Mutations in a minibinder against a phage tail assembly chaperone

The target is a phage tail assembly chaperone from Endozoicomonadaceae, and the sequence used may be one domain of it. The site is mostly helical and presents a mixture of nonpolar, polar and charged side chains.

Target sequence: MIPEDFYTKPACNTPQRLPLFTPDGKDSGEWIEVYGIDSDAYDAVRAETQRQLMSVDMSMSLAKEKALSADNSPEAFDRSIAELSRVSEDRRQIISDRELETKAALVAGWSFEKEFTQDNVKEFLRNAPTIALELDRFVSNRMNFIKKK

Starting minibinder, 63 residues: MREEFFRLFEEVQRLSGGPKYVEELFAKFLTSKDPDEQEDLIFIMRLLLRRAEREERERRRRR

Binding has not been measured, and all structures and outcomes here are computed predictions. Each trial mutates the parent sequence, meaning the best design so far, and is compared with it.

Trial 1 combines I44K and R51E in the binder's third helix. The starting design has no reliable placement on the target, so neither Ile44 nor Arg51 has assignable contacts. The pair ranks worse. The mutant is not reliably placed either, and contacts cannot say whether the added charge or the reversed one is responsible.

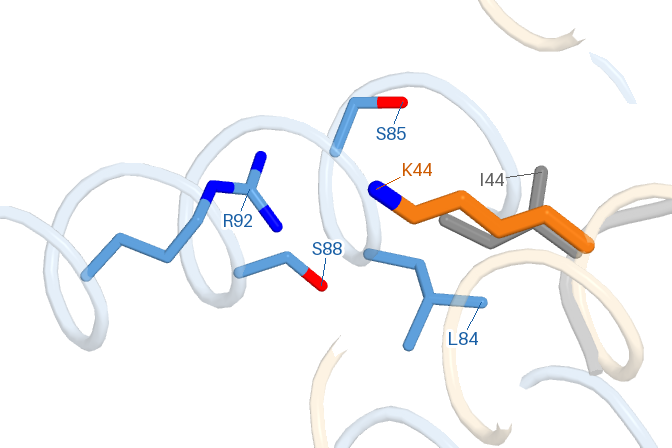
I44K with target Leu84, Ser85, Ser88 and Arg92; in close-ups the old side chain is gray, the new one orange and target residues blue. Here and below, any dashes link polar atoms that lie close in one sampled model; the description keeps to bonds found in a majority of the models.

Trial 2 makes D36S and L47G in the same helix, again at residues without known partners. The result is a predicted loss, with the placement still uncertain. Glycine removes a nonpolar side chain and tends to destabilize helices, which may contribute, but its effect cannot be separated from the serine's.

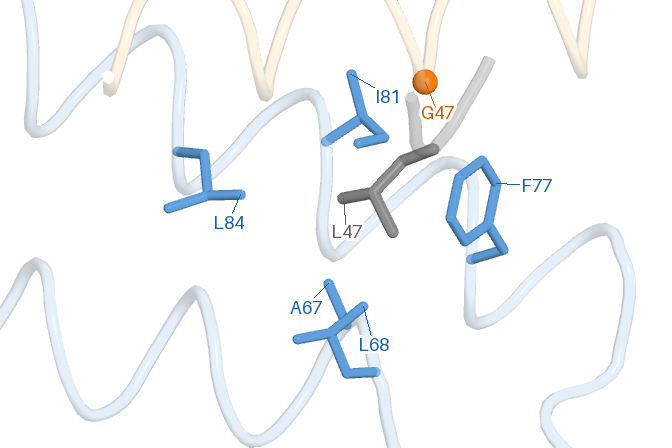
L47G with target Ala67, Leu68, Phe77, Ile81 and Leu84.

In trial 3, F43Y adds a hydroxyl to an aromatic ring and R51S shortens a basic side chain to a neutral one, neither having defined contacts beforehand. This variant ranks worse, and the starting design remains the parent sequence. No dependable interface emerges to explain the result.

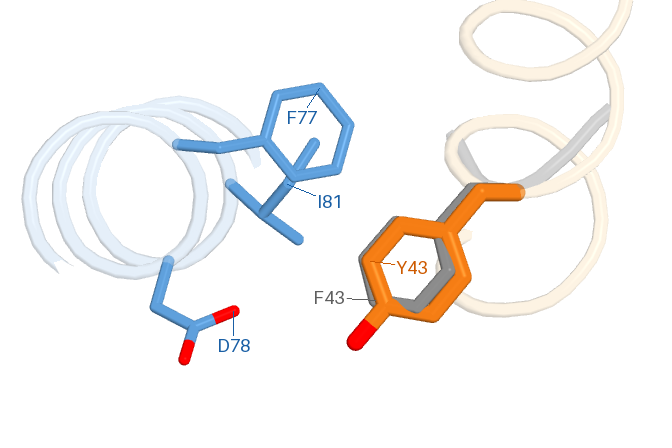
F43Y, with the old binder superimposed on the new pose and target Phe77, Asp78 and Ile81 drawn.

Trial 4 introduces K28R in the second helix, keeping the positive charge of a lysine whose partners are undefined. It gives a predicted gain and is carried forward. The binder now takes a well-defined position, in which Arg28 hydrogen bonds to target Ser85 and Ser88, rests against Ser88 and forms a salt bridge with Glu89. Its backbone hydrogen bonds to target Arg92, although their positive charges lie close together. Arginine's broad guanidinium group offers more hydrogen bonding than lysine's amine, which may help settle the pose in this background.

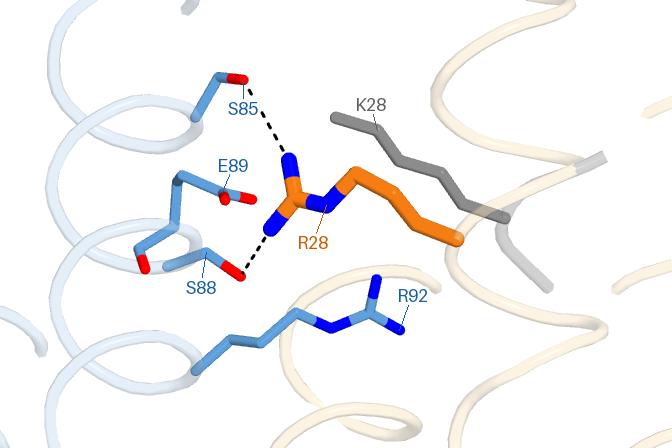
K28R with target Ser85, Ser88, Glu89 and Arg92.

Trial 5, D40G, removes a third-helix side chain that lies against target Met60 and pairs with the charge of Lys64. The design ranks worse. Gly40 only grazes Met60. Elsewhere, binder Arg54 gains a salt bridge and a hydrogen bond with target Asp71, and binder Arg28 no longer crowds the charge of target Arg92. These changes apparently fail to offset the lost contacts at position 40 or the flexibility of glycine.

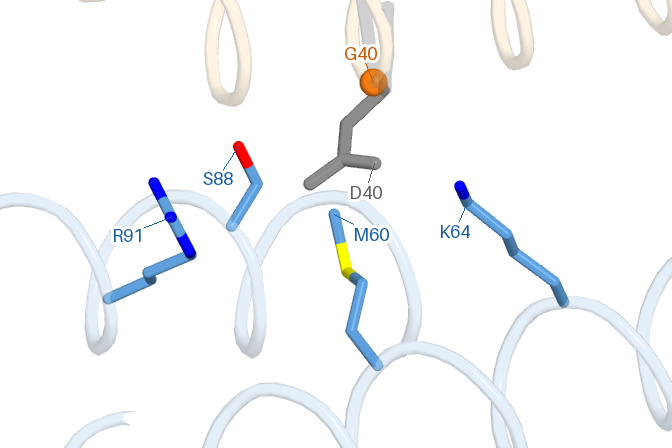
D40G with target Met60, Lys64, Ser88 and Arg91.

Trial 6 pairs F43L with R51V. In the parent sequence, Phe43 sits against target Lys64, Leu68 and Leu84, while Arg51 lies on target Phe77 and forms a salt bridge with Asp78. A large predicted loss follows, and the binder can no longer be placed with confidence. Leucine may fill the ring's space poorly, and valine cannot supply the charge, but neither mutation is tested alone.

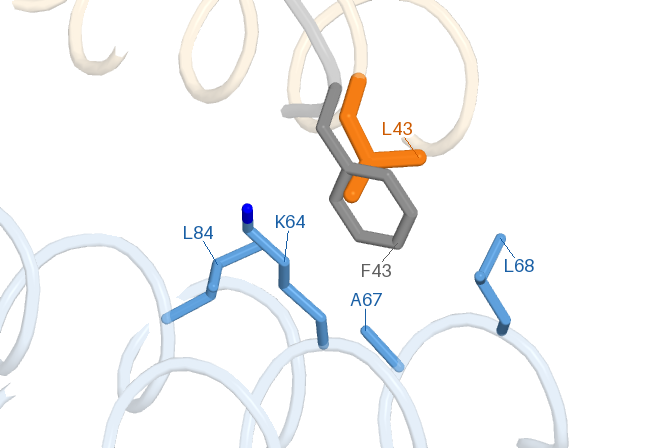
F43L with target Lys64, Ala67, Leu68 and Leu84.

Trial 7 makes R28D and R51I, replacing the arginine that engages target Ser85, Ser88, Glu89 and Arg92 and the one that engages Phe77 and Asp78. The combination ranks worse. Asp28 keeps only the backbone hydrogen bond to target Arg92, and Ile51 keeps only the contact with Phe77. Binder Tyr21 now touches target Ile81, and binder Arg54 bonds to the backbone of target Asn72. Losing the salt bridges to the target's acidic residues is a plausible cause, though each mutation's share is unknown.

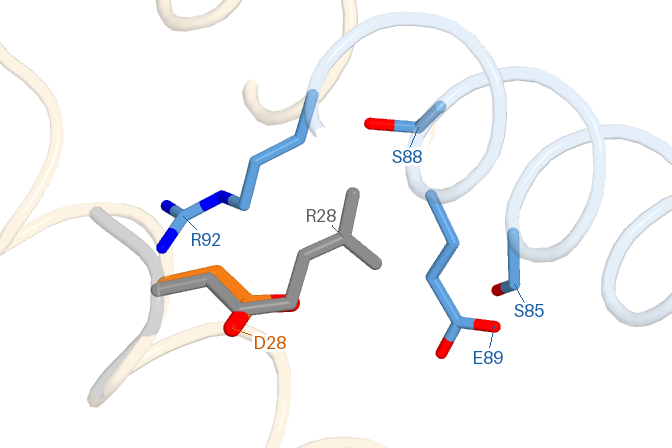
R28D with target Ser85, Ser88, Glu89 and Arg92.

Trial 8 applies F43Y alone, at the ring that meets target Lys64, Leu68 and Leu84. It ranks far worse than the parent sequence, and the pose becomes unreliable. Since a hydroxyl is the only difference, the likely reading is that this largely nonpolar patch lacks either room for it or a hydrogen-bonding partner to repay its burial.

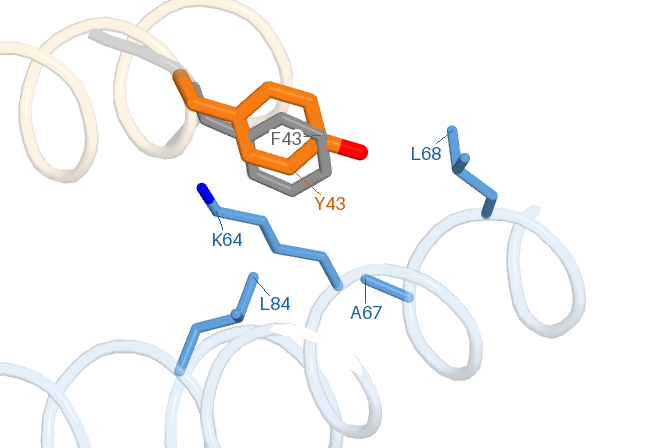
F43Y with target Lys64, Ala67, Leu68 and Leu84.

In trial 9, D40F puts an aromatic ring in place of the aspartate that touches target Met60 and pairs with Lys64. The ranking is essentially unchanged, and Asp40 stays. Phe40 contacts target Met60, Lys64, Leu84 and Ser88, so wider packing may compensate for the missing salt bridge. Taken with D40G, this suggests that the position benefits from a side chain that reaches the target, whether charged or nonpolar.

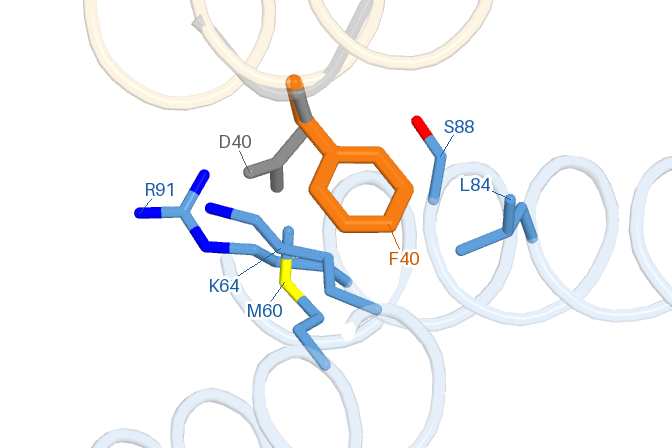
D40F with target Met60, Lys64, Leu84, Ser88 and Arg91.

Trial 10 makes D36Q near the start of the third helix, where Asp36 forms a salt bridge with target Arg91. The predicted gain is large, and the mutation enters the parent sequence. Gln36 lies against Arg91 without a charge pair. Binder Arg28 also loses its hydrogen bond to target Ser85, and binder Leu47 its contact with target Phe77, so the contacts do not account for the gain. One possibility is that a neutral residue with a greater helical tendency eases repulsion among the binder's nearby Asp34, Glu37, Glu39 and Asp40.

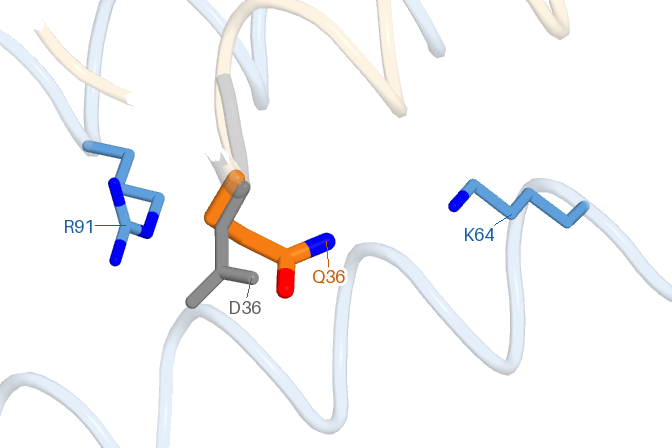
D36Q with target Lys64 and Arg91.

Trial 11 combines Y21Q in the second helix with R54Y in the third. Tyr21 has no consistent partner, while Arg54 touches Asn72 in a target loop. The design ranks better, and both mutations are kept. Tyr54 settles against target Pro74 and Phe77, whereas Gln21 merely brushes Ile81. Binder Phe43 adds target Ala67 to its partners, and binder Arg50 bonds to target Asn72 and leans on Phe77. The salt bridge from binder Arg28 to target Glu89 disappears, as does the contact of binder Leu48 with Phe77. Aromatic rings fit well against proline and phenylalanine, which may explain the gain, but neither mutation is isolated.

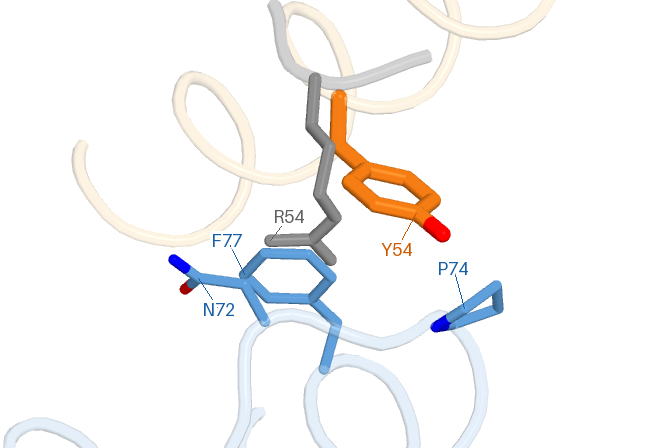
R54Y, with the old binder superimposed on the new pose and target Asn72, Pro74 and Phe77 drawn.

Trial 12 makes I44M and L48V, at third-helix residues that touch target Leu84 and Ile81, respectively. There is no clear predicted gain or loss, so neither is retained. Met44 reaches both Ile81 and Leu84, and Val48 meets target Phe77. Binder Gln21 gains contacts with target Asp78 and Ile81, and binder Arg51 with the backbone of target Asn72. Meanwhile, binder Arg50 loses its hold on Asn72 and Phe77, and Phe43 parts from target Ala67. The changes may roughly cancel.

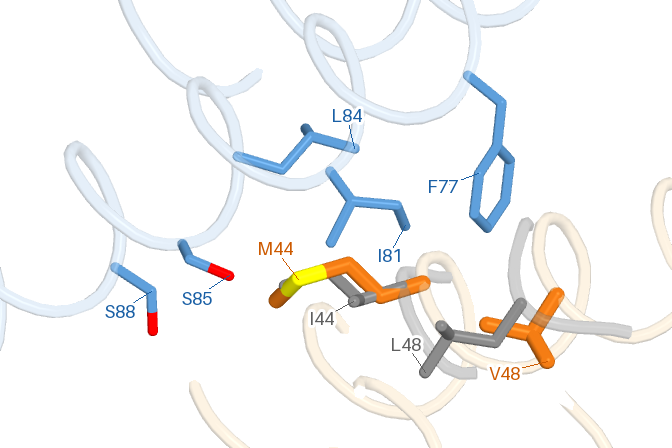
I44M and L48V with target Phe77, Ile81, Leu84, Ser85 and Ser88.

Trial 13, V22A, trims a second-helix residue that makes no lasting contact with the target. The variant ranks level with the parent sequence and is set aside. Ala22 also stays clear of the interface, which probably explains the indifference.

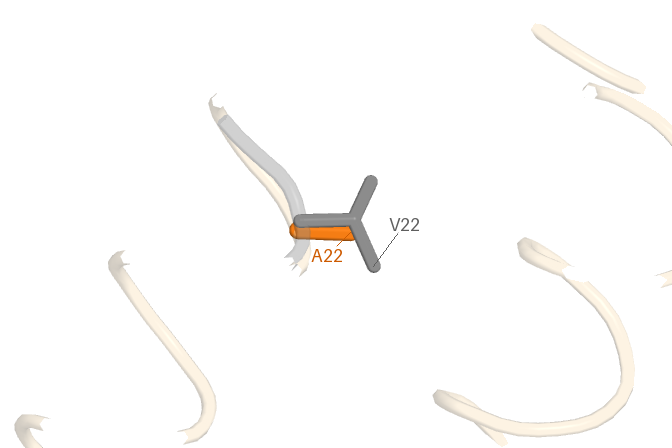
V22A, with no target residue near enough to draw.

In trial 14, Y54K exchanges the ring resting on target Pro74 and Phe77 for a flexible, charged chain. This brings a predicted loss. Lys54 instead hydrogen bonds to the backbone of target Asn72. Binder Leu48 regains target Phe77, but binder Arg50 loses Asn72 and Phe77, and Phe43 loses target Ala67. This single mutation supports a role for the tyrosine, whose ring may both cover nonpolar surface and hold neighboring contacts in place.

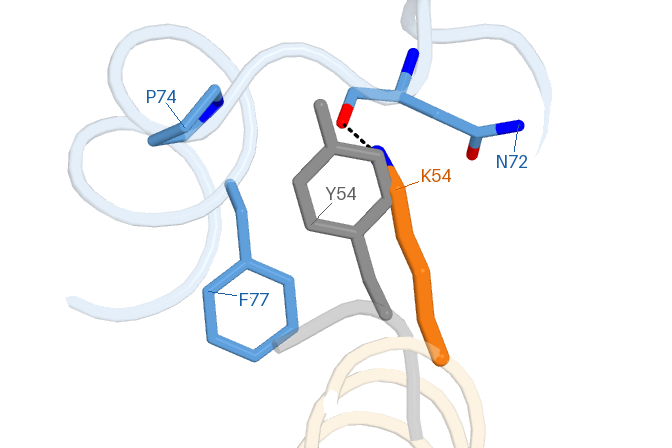
Y54K with target Asn72, Pro74 and Phe77.

Trial 15 makes I42V, at a third-helix position with no regular target partner. The ranking hardly moves, and Ile42 remains. Val42 likewise makes no persistent contact. Successive helix residues point in different directions, which likely allows tolerance here right beside the sensitive Phe43.

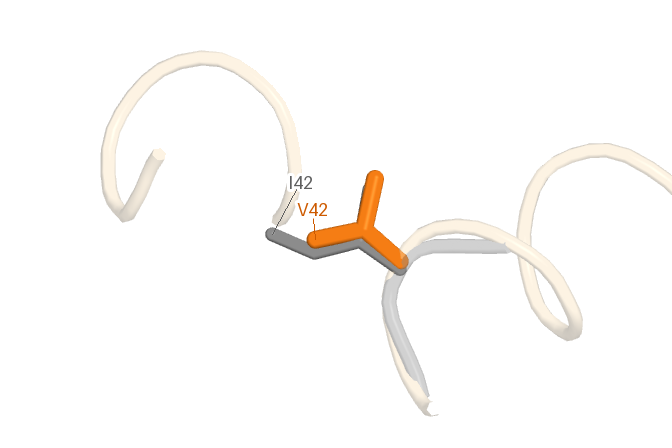
I42V, with no target residue within drawing distance.

Trial 16 tests L48V by itself, shortening the leucine that meets target Ile81. The predicted effect is neutral, and the parent sequence stands. Val48 still touches Ile81, although binder Phe43 loses target Ala67. A smaller nonpolar side chain appears sufficient, and the Ala67 contact seems dispensable.

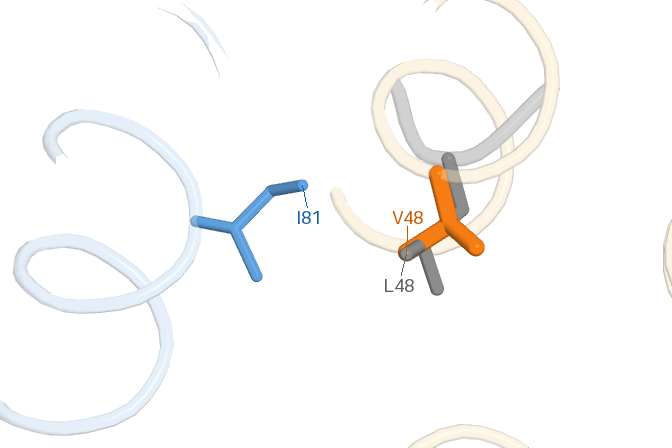
L48V with target Ile81.

Trial 17 introduces R28M. At this stage Arg28 hydrogen bonds to target Ser88 and sits near the like charge of Arg92. The mutant ranks about the same and is not adopted. Met28 has only a hydrogen bond from its backbone to target Arg92. Relief of repulsion may balance the lost bond to Ser88, and the arginine may matter less now that its salt bridge to target Glu89 has already gone.

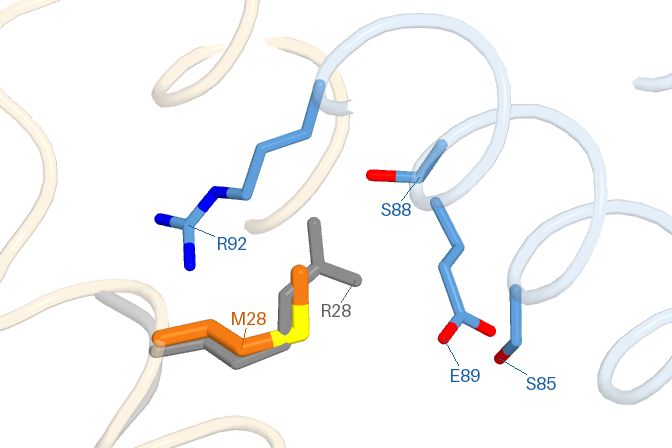
R28M with target Ser85, Ser88, Glu89 and Arg92.

Trial 18, L48I, moves the branch point of the side chain lying against target Ile81. Neither a gain nor a loss is evident in the prediction, and Leu48 is kept. Ile48 makes the same contact, consistent with a position that accepts several aliphatic shapes.

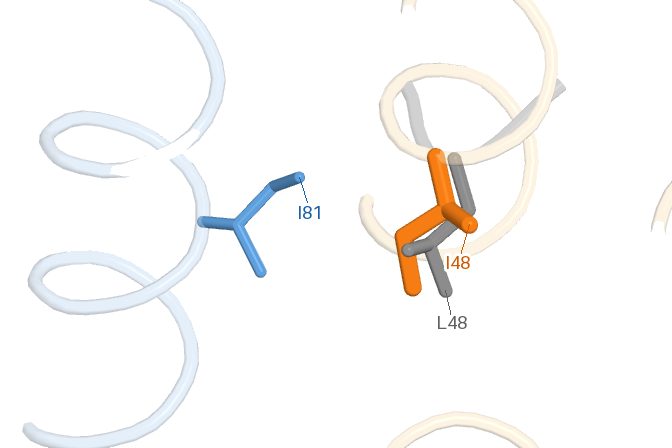
L48I with target Ile81.

The best design overall is the one from trial 11, carrying Y21Q, K28R, D36Q and R54Y. It ranks far better than the start and has a confidently predicted interface.

Final sequence: MREEFFRLFEEVQRLSGGPKQVEELFARFLTSKDPQEQEDLIFIMRLLLRRAEYEERERRRRR

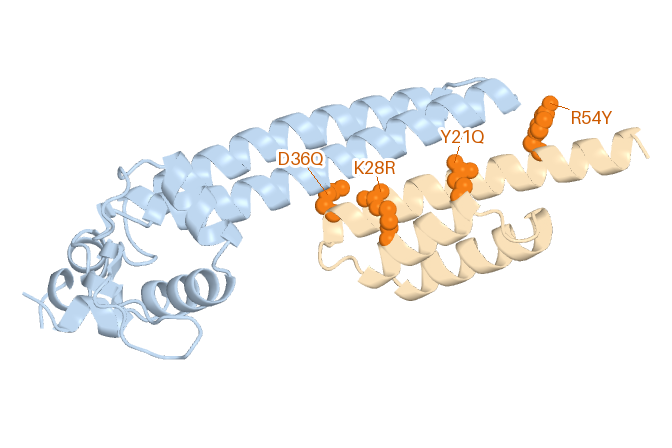
The whole final complex, with the target pale blue, the binder pale orange and side chains that differ from the start as orange spheres.

The predictions favor a binder whose third helix lays nonpolar side chains along the site. Binder Phe43 meets target Lys64, Ala67, Leu68 and Leu84, Ile44 meets target Leu84, and Leu47 and Leu48 cover target Ile81. Position 48 accepts leucine, valine or isoleucine. At position 54, a tyrosine over target Pro74 and Phe77 is preferred to lysine.

Polar residues flank this core. At one end, binder Arg50 and Arg51 lie on target Phe77 while engaging Asn72 and Asp78, respectively. At the other, binder Asp34, Glu37 and Asp40 pair with target Arg91, Arg92 and Lys64, although phenylalanine serves about as well at position 40. Position 36 favors neutral glutamine over aspartate despite the lost salt bridge. Position 28 favors arginine over lysine in the starting background and tolerates methionine in the final one.

The predictions argue against tyrosine at position 43, glycine at 40 and lysine at 54. Replacing Arg51 also calls for caution: every variant that does so ranks worse, though each carries a second mutation.